Student: How does an antibody grip a site where exposed hydrophobic side chains lie among charged groups and polar backbone? Here are the sequences.

Target, elongation factor 1-beta from Methanomicrobiaceae: MGDVAVIFKVMPESPEVDLEALKATIKELLPGTQDIQVEPIGFGLSALKMIIVVPDGEGTPEDAEASLKAIEGVESAEIESVTLT

Starting antibody Fv: VH: QVQLVESGGGVVRPGRSLRLSCAASGFTISKHFMNWVRQAPGKGLEWVAYIMGGSGRTYYRDSVKGRFTISRDDSKNTLYLQMNSLRTEDTAVYYCARLLTDSDVDSEDESNLPVWGLGTTVTVSS VL: DIVMTQSPLSLSVTPGEPASISCRSSQSLLNKDGYNYLDWYLQKPGHSPQLLIYLASNRFSGVPDRFSGSGSGTEYTLKISRVEAEDVGVYYCMQNINSLPTFGQGTKLEIK

Structure prediction before any mutation:
Amino acid sequence: MGDVAVIFKVMPESPEVDLEALKATIKELLPGTQDIQVEPIGFGLSALKMIIVVPDGEGTPEDAEASLKAIEGVESAEIESVTLT
Amino acid sequence: QVQLVESGGGVVRPGRSLRLSCAASGFTISKHFMNWVRQAPGKGLEWVAYIMGGSGRTYYRDSVKGRFTISRDDSKNTLYLQMNSLRTEDTAVYYCARLLTDSDVDSEDESNLPVWGLGTTVTVSS
Amino acid sequence: DIVMTQSPLSLSVTPGEPASISCRSSQSLLNKDGYNYLDWYLQKPGHSPQLLIYLASNRFSGVPDRFSGSGSGTEYTLKISRVEAEDVGVYYCMQNINSLPTFGQGTKLEIK
């Protein structure tokens, strides 16, 4: 069984959330994180869209989702797609 | 079909209260940024308040802060504006609106399009 | 609050002629994400407002291609290449770069 590439969309809870700090936290917490893209929302908010590679035997997409949701300053984290590599 | 229908407008004296309702159909109100925008007679548009999708965090224009409360009832799919301590300068048509489309444009989901209601009229006079 | 200033406030145009409406903001609407958070709305007589342009230059679905938006930072322009009778109404710019959205005062477009 190979690694799993998961596309997540992460929504900050307020405009006061430091997006650069949030990006850094995500990368540290989930080392398989690829380049994080910023998507415009408005009202002082931007969403973060990223690919997270979950290595074989190191958890599931749902584990990564739960980790993202637990980060202070995250309103939501949603799986947009899952791809076997 | 996506639709917003406002109600609860009327004529009241200064210092009184009104509650506006906005019934939403065709989409789930709790997933979107929902707004009240008003327009005084013969005047331009003025944003009043919004409530975030999800958390329900609220934001208000300074002139209404502390007097108006935006809220929603997810079980009824309805947005509200509670207006206390009304002043003559609050006289306006009040629109319920979803102003922003979700930035994820991969699908043409009608529930993600901007939409405005027809408005409800609030008149505050002695 | 970010002040949005439109010019002209009133515009009378012969059908088939171009029209141009300016919007200036008191602070930059260019966010660090690279987007300009400026929208254009049209309110036709007796109707609710409708979205024309979002993020300064993107035409909303169903909006005729004679409408175009441009600008960055503090200065934005809405252009109509050939005005038609159905274009009559009041045009508003709106910023939503922060948690306190504001509208311009509006530009009334009439047919001459």

Tutor: It has to cover the greasy surface while finding partners for any polar atoms it buries. All structures and binding effects here are computed, not measured. H: and L: mark the antibody's heavy and light chains, each numbered sequentially, and target residues have no prefix. Each design is compared with the parent sequence, the best so far.

Student: Would ordering H:S103A, L:Y35W, L:Y37R and L:N96Y together give me a better binder?

Tutor: No, a far worse one is predicted. In the parent sequence, H:S103, L:Y35 and L:Y37 rest against P40, and L:N96 makes a backbone hydrogen bond with F43. The design has no reliable modelled placement, so neither its contacts nor a single culprit can be identified.

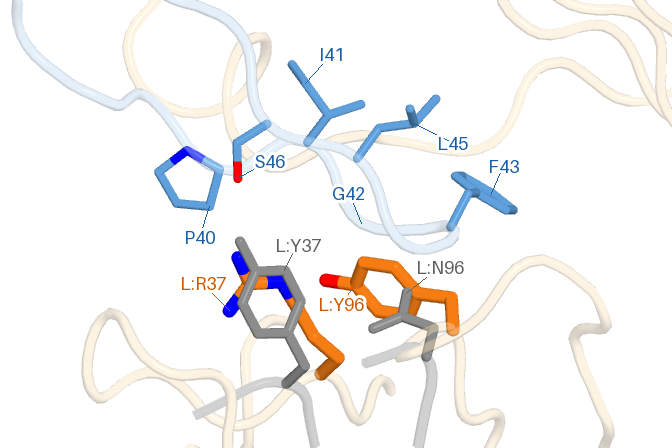
L:Y37R and L:N96Y near P40, G42 and F43, with old side chains gray, new ones orange and target residues blue. Here and below, any dashes link polar atoms that lie close in one sampled model; only those that persist from model to model count as bonds in the text.

Student: Does combining H:Y50K, L:I97L, L:S99M and L:P101F leave binding unchanged?

Tutor: No, predicted binding falls sharply. Originally H:Y50 and L:P101 lie against F43, L:S99 grazes it, and L:I97 bonds backbone to backbone with G44. Disturbing the surroundings of F43 may be costly, but the new arrangement is too uncertain to tell.

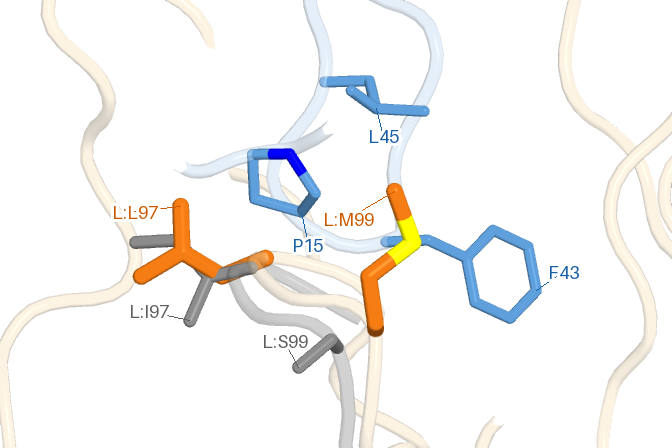
L:S99M and L:I97L, overlaid on the parent pose, near P15, F43 and L45.

Student: So if I introduce H:D106E, does binding go down?

Tutor: No, it is predicted to hold steady. Neither acid makes a lasting target contact from this CDR-H3 position, and the starting design remains the parent sequence.

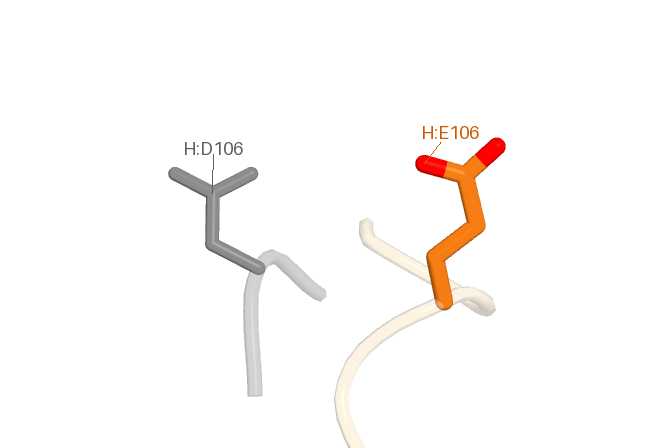
H:D106E, with the old binder overlaid on the new pose and no target residue close enough to draw.

Student: Tell me whether H:D102Y hurts or helps binding.

Tutor: It helps, by the prediction. The aspartate forms a salt bridge with K9, whereas tyrosine lies along P40, I41 and G42 and makes a backbone hydrogen bond with I41. Covering this strand apparently outweighs losing both the salt bridge and the L:D33 hydrogen bond to S46. This becomes the parent sequence.

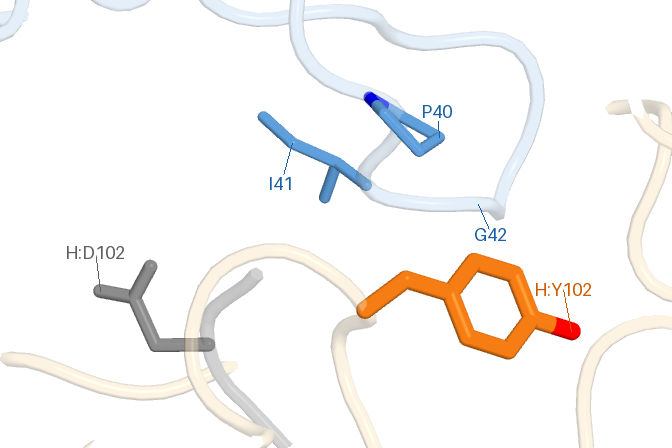
H:D102Y beside P40, I41 and G42, with the old binder overlaid on the new pose.

Student: Would you expect H:L100Y with H:Y102F to help engage the target?

Tutor: No, the pair should hinder engagement. H:L100 brushes I41 and F43, while tyrosine there finds no stable contact. H:F102 only skims E39, P40 and I41, without the backbone bond. Either the missing hydroxyl or the bulkier neighbour could be responsible.

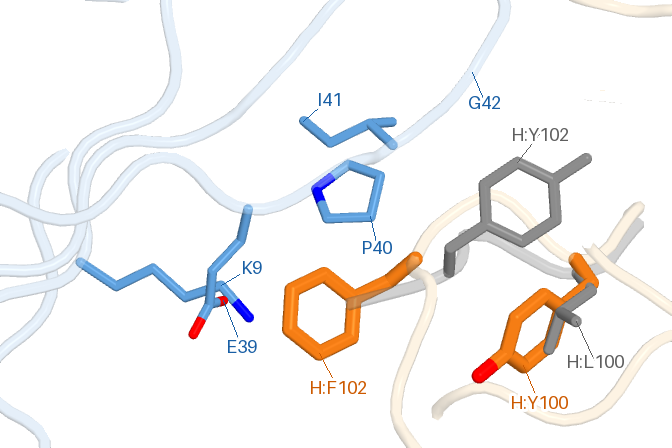
H:Y102F and H:L100Y near K9, E39, P40 and I41.

Student: Would L:I97V give me a better binder?

Tutor: No, an equivalent one is expected. Isoleucine's backbone bond with G44 gives way to a glancing contact, suggesting that this bond is dispensable. The parent sequence stays.

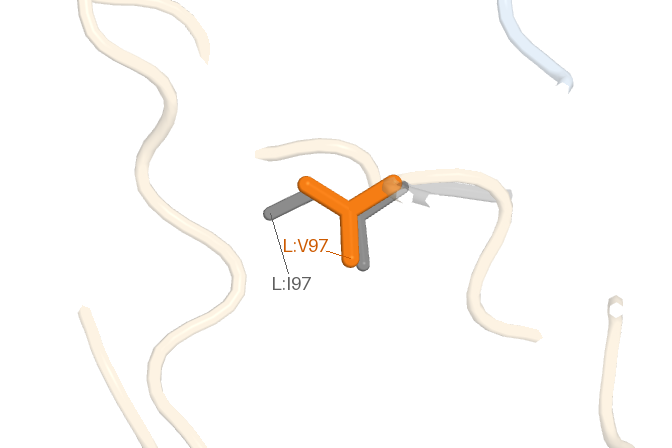
L:I97V, with no target residue near enough to show.

Student: Do H:G53P, H:S55R, L:D33Y and L:P101L together leave binding unchanged?

Tutor: No, predicted binding goes up. L:D33 hardly reaches P40 and S46, but L:Y33 settles against L19 and V38 and hydrogen-bonds to E20, fitting chemistry for a ring with a polar tip. H:P53 meets M11, where glycine only grazes E75. H:R55 leans on E75 in place of serine's backbone bond. L:L101 keeps the contact with F43, although L:N96 stops packing there. No substitution can be credited alone, and all four enter the parent sequence.

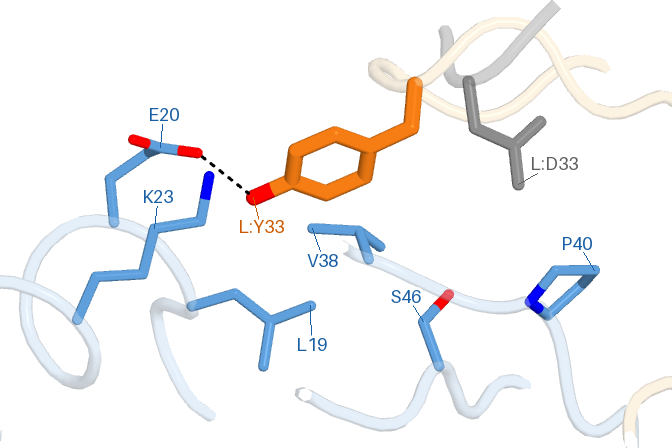
L:D33Y among L19, E20, V38, P40 and S46.

Student: If I introduce H:L100I and L:N31D, does binding go down?

Tutor: No, it is computed to rise, and both are carried forward. Their own contacts do not explain why: before and after, they only brush I41 and F43, and S46, respectively. Elsewhere H:M52 gains contact with L45 and H:R55 a salt bridge with E75, so the benefit may be indirect.

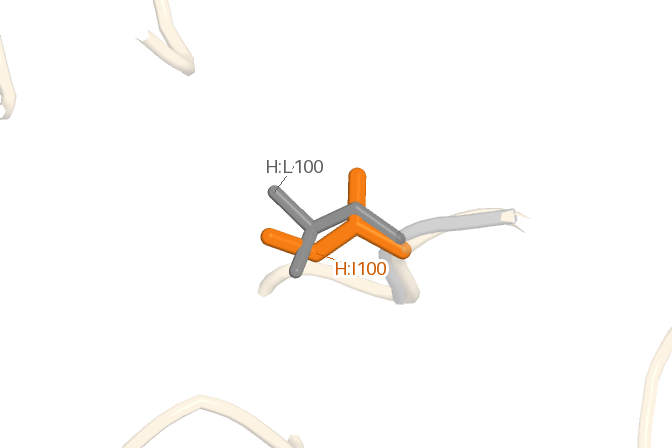
H:L100I, with no target residue within drawing range.

Student: Does H:Y102M hurt or help?

Tutor: It hurts predicted binding. Methionine keeps P40 but loses I41, G42 and the backbone bond. H:Y50 also loses its hydrogen bond to F43, despite new packing by H:M52 on E13 and L:N96 on F43. A flexible chain probably holds this strand less well than tyrosine's flat ring.

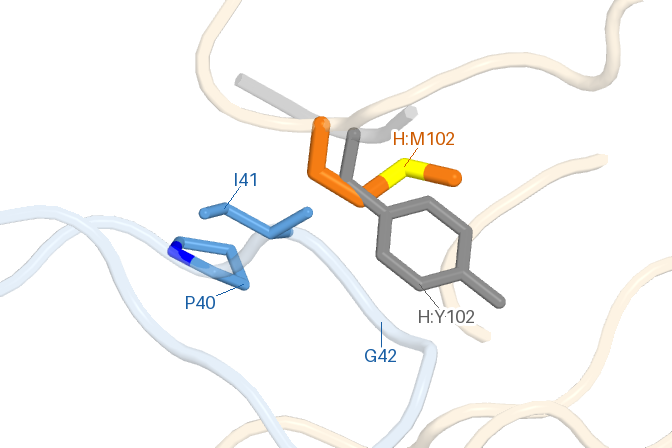
H:Y102M beside P40, I41 and G42.

Student: Should H:R55N help the antibody engage?

Tutor: No, modelled engagement seems unaffected, so arginine stays. Its salt bridges with E13 and E75 give way to hydrogen bonds with E75 and the E13 backbone, while H:R57 picks up a salt bridge with E13. These polar contacts may compensate.

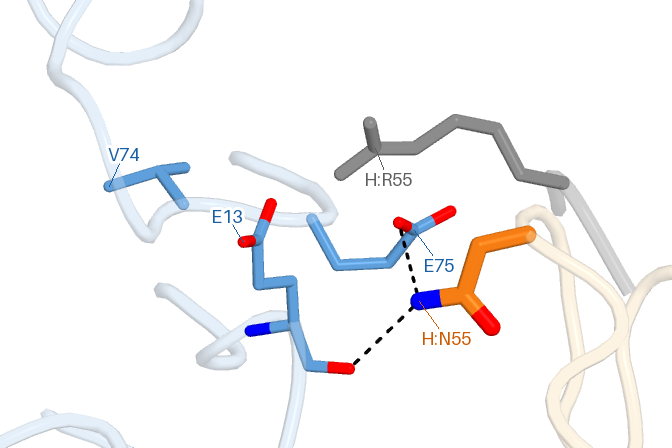
H:R55N near E13, V74 and E75.

Student: Would ordering L:Y35V improve on what I have?

Tutor: No, it should be equivalent, and it is not kept. Both side chains sit against P40, so a small hydrophobic group seems sufficient here.

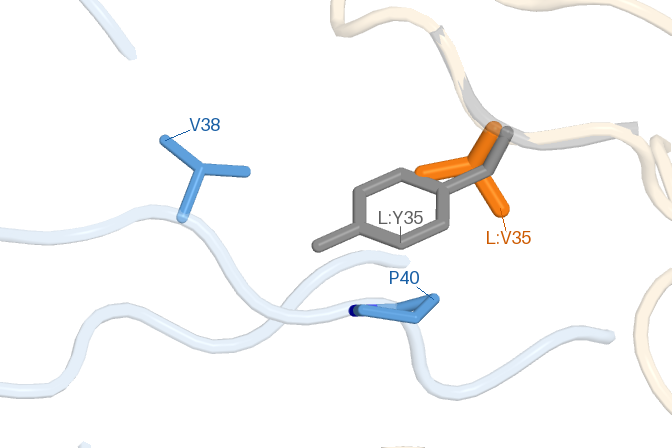
L:Y35V beside V38 and P40.

Student: Does H:M52N leave binding unchanged?

Tutor: Yes, essentially unchanged in the prediction. Methionine's contact with L45 disappears, and asparagine scarcely reaches E13, suggesting that this packing contributes little. The parent sequence stands.

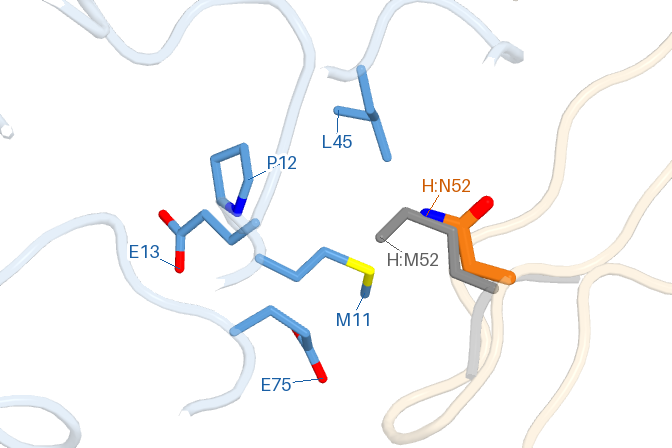
H:M52N near M11, E13 and L45.

Student: And with H:S103D, does binding drop?

Tutor: No, it is expected to hold steady, and serine stays. Hydrogen bonds to K9 become a salt bridge, and the backbone bond with P40 persists. Aspartate also touches I41, and H:T101 reaches F43. The lysine seems to accept either polar partner.

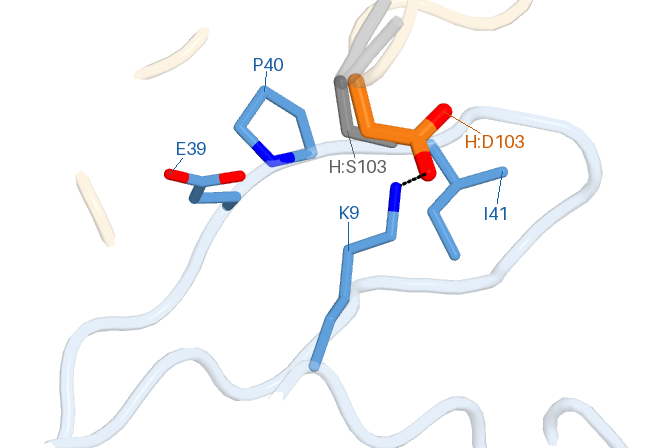
H:S103D near K9, P40 and I41.

Student: Say whether H:D104F hurts or helps.

Tutor: Neither, as computed. The ring rests against K9 in place of the salt bridge, while H:R57 pairs with E13 and H:T101 contacts F43. The gains and loss may cancel, and the parent sequence is retained.

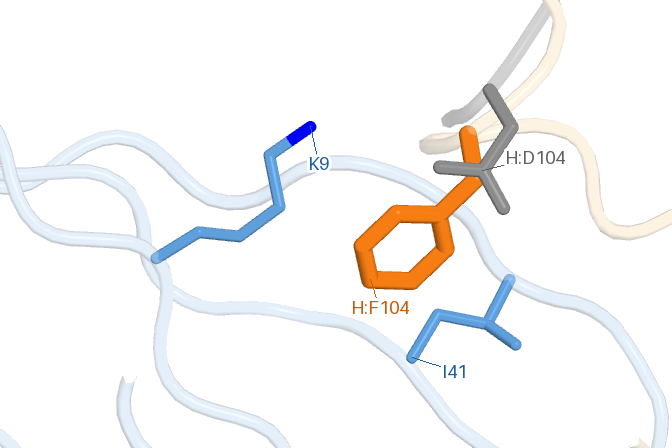
H:D104F near K9 and I41.

Student: Would you expect L:S99Y to help?

Tutor: No, it should hinder engagement. Serine just skims F43 and G44. Tyrosine reaches P15, but H:S103 loses its backbone bond to K9. The larger residue may shift the antibody's fit, so an added contact need not be a gain.

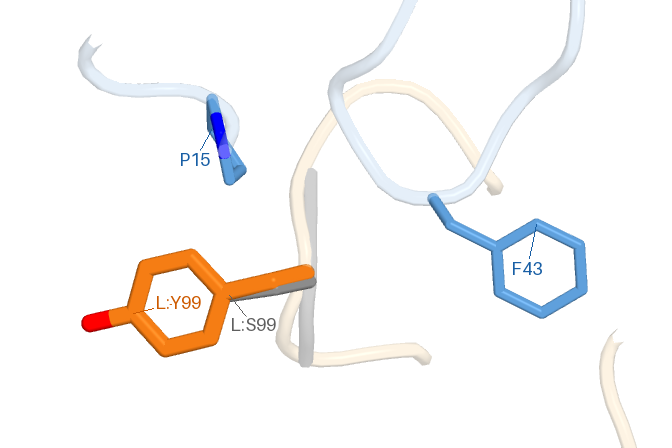
L:S99Y near P15 and F43.

Student: Would H:Y50F give me a better binder?

Tutor: No, an equivalent one is predicted, so tyrosine stays. The ring still meets F43 but cannot hydrogen-bond to its backbone. Elsewhere H:Y59 gains contact with P15 and H:S103 loses a hydrogen bond to K9. The hydroxyl appears optional.

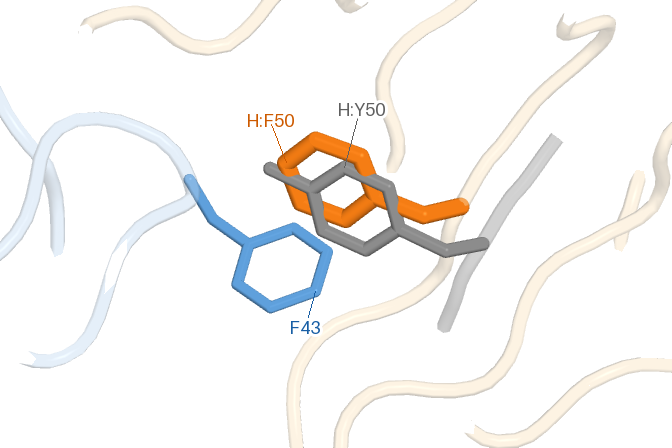
H:Y50F beside F43.

Student: Which design comes out best overall?

Tutor: The one carrying H:G53P, H:S55R, H:L100I, H:D102Y, L:N31D, L:D33Y and L:P101L. It is predicted to bind far better than the start, with a confidently modelled interface.

Its sequence: VH: QVQLVESGGGVVRPGRSLRLSCAASGFTISKHFMNWVRQAPGKGLEWVAYIMPGRGRTYYRDSVKGRFTISRDDSKNTLYLQMNSLRTEDTAVYYCARLITYSDVDSEDESNLPVWGLGTTVTVSS VL: DIVMTQSPLSLSVTPGEPASISCRSSQSLLDKYGYNYLDWYLQKPGHSPQLLIYLASNRFSGVPDRFSGSGSGTEYTLKISRVEAEDVGVYYCMQNINSLLTFGQGTKLEIK

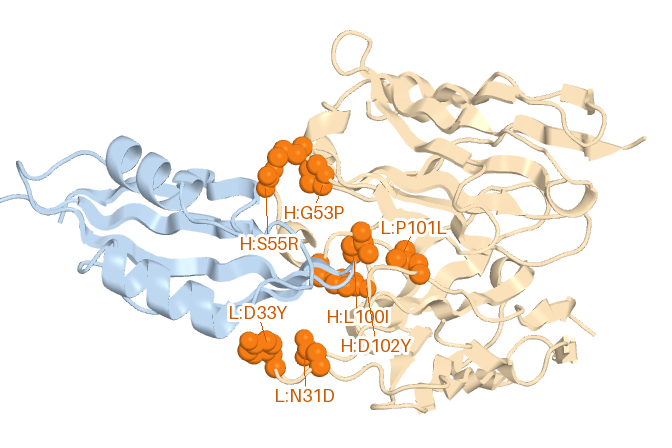
The final complex, with the target pale blue, the binder pale orange and side chains that differ from the start as orange spheres.

Student: What does this target want from a binder?

Tutor: The predictions favor covering the stretch from P40 to L45 while hydrogen-bonding to its backbone. The clearest preference is for H:Y102, which outperforms both aspartate and methionine. Aromatic and aliphatic side chains at H:F33, H:Y50, H:L99 and L:L101 surround F43, L:Y37 covers P40 and G42, and L:N96 bonds to the F43 backbone. L:Y33 and H:P53 extend the hydrophobic contact, though their support comes only from a combined design.

Around K9, E13 and E75 the predictions are more tolerant, accepting charged or neutral polar partners at H:R55 and H:S103, and even a ring at H:D104. They disfavor tyrosine at L:S99, the pairing of H:L100Y with H:Y102F, and the combined designs that put positive charges in place of L:Y37 or H:Y50 while adding bulk nearby.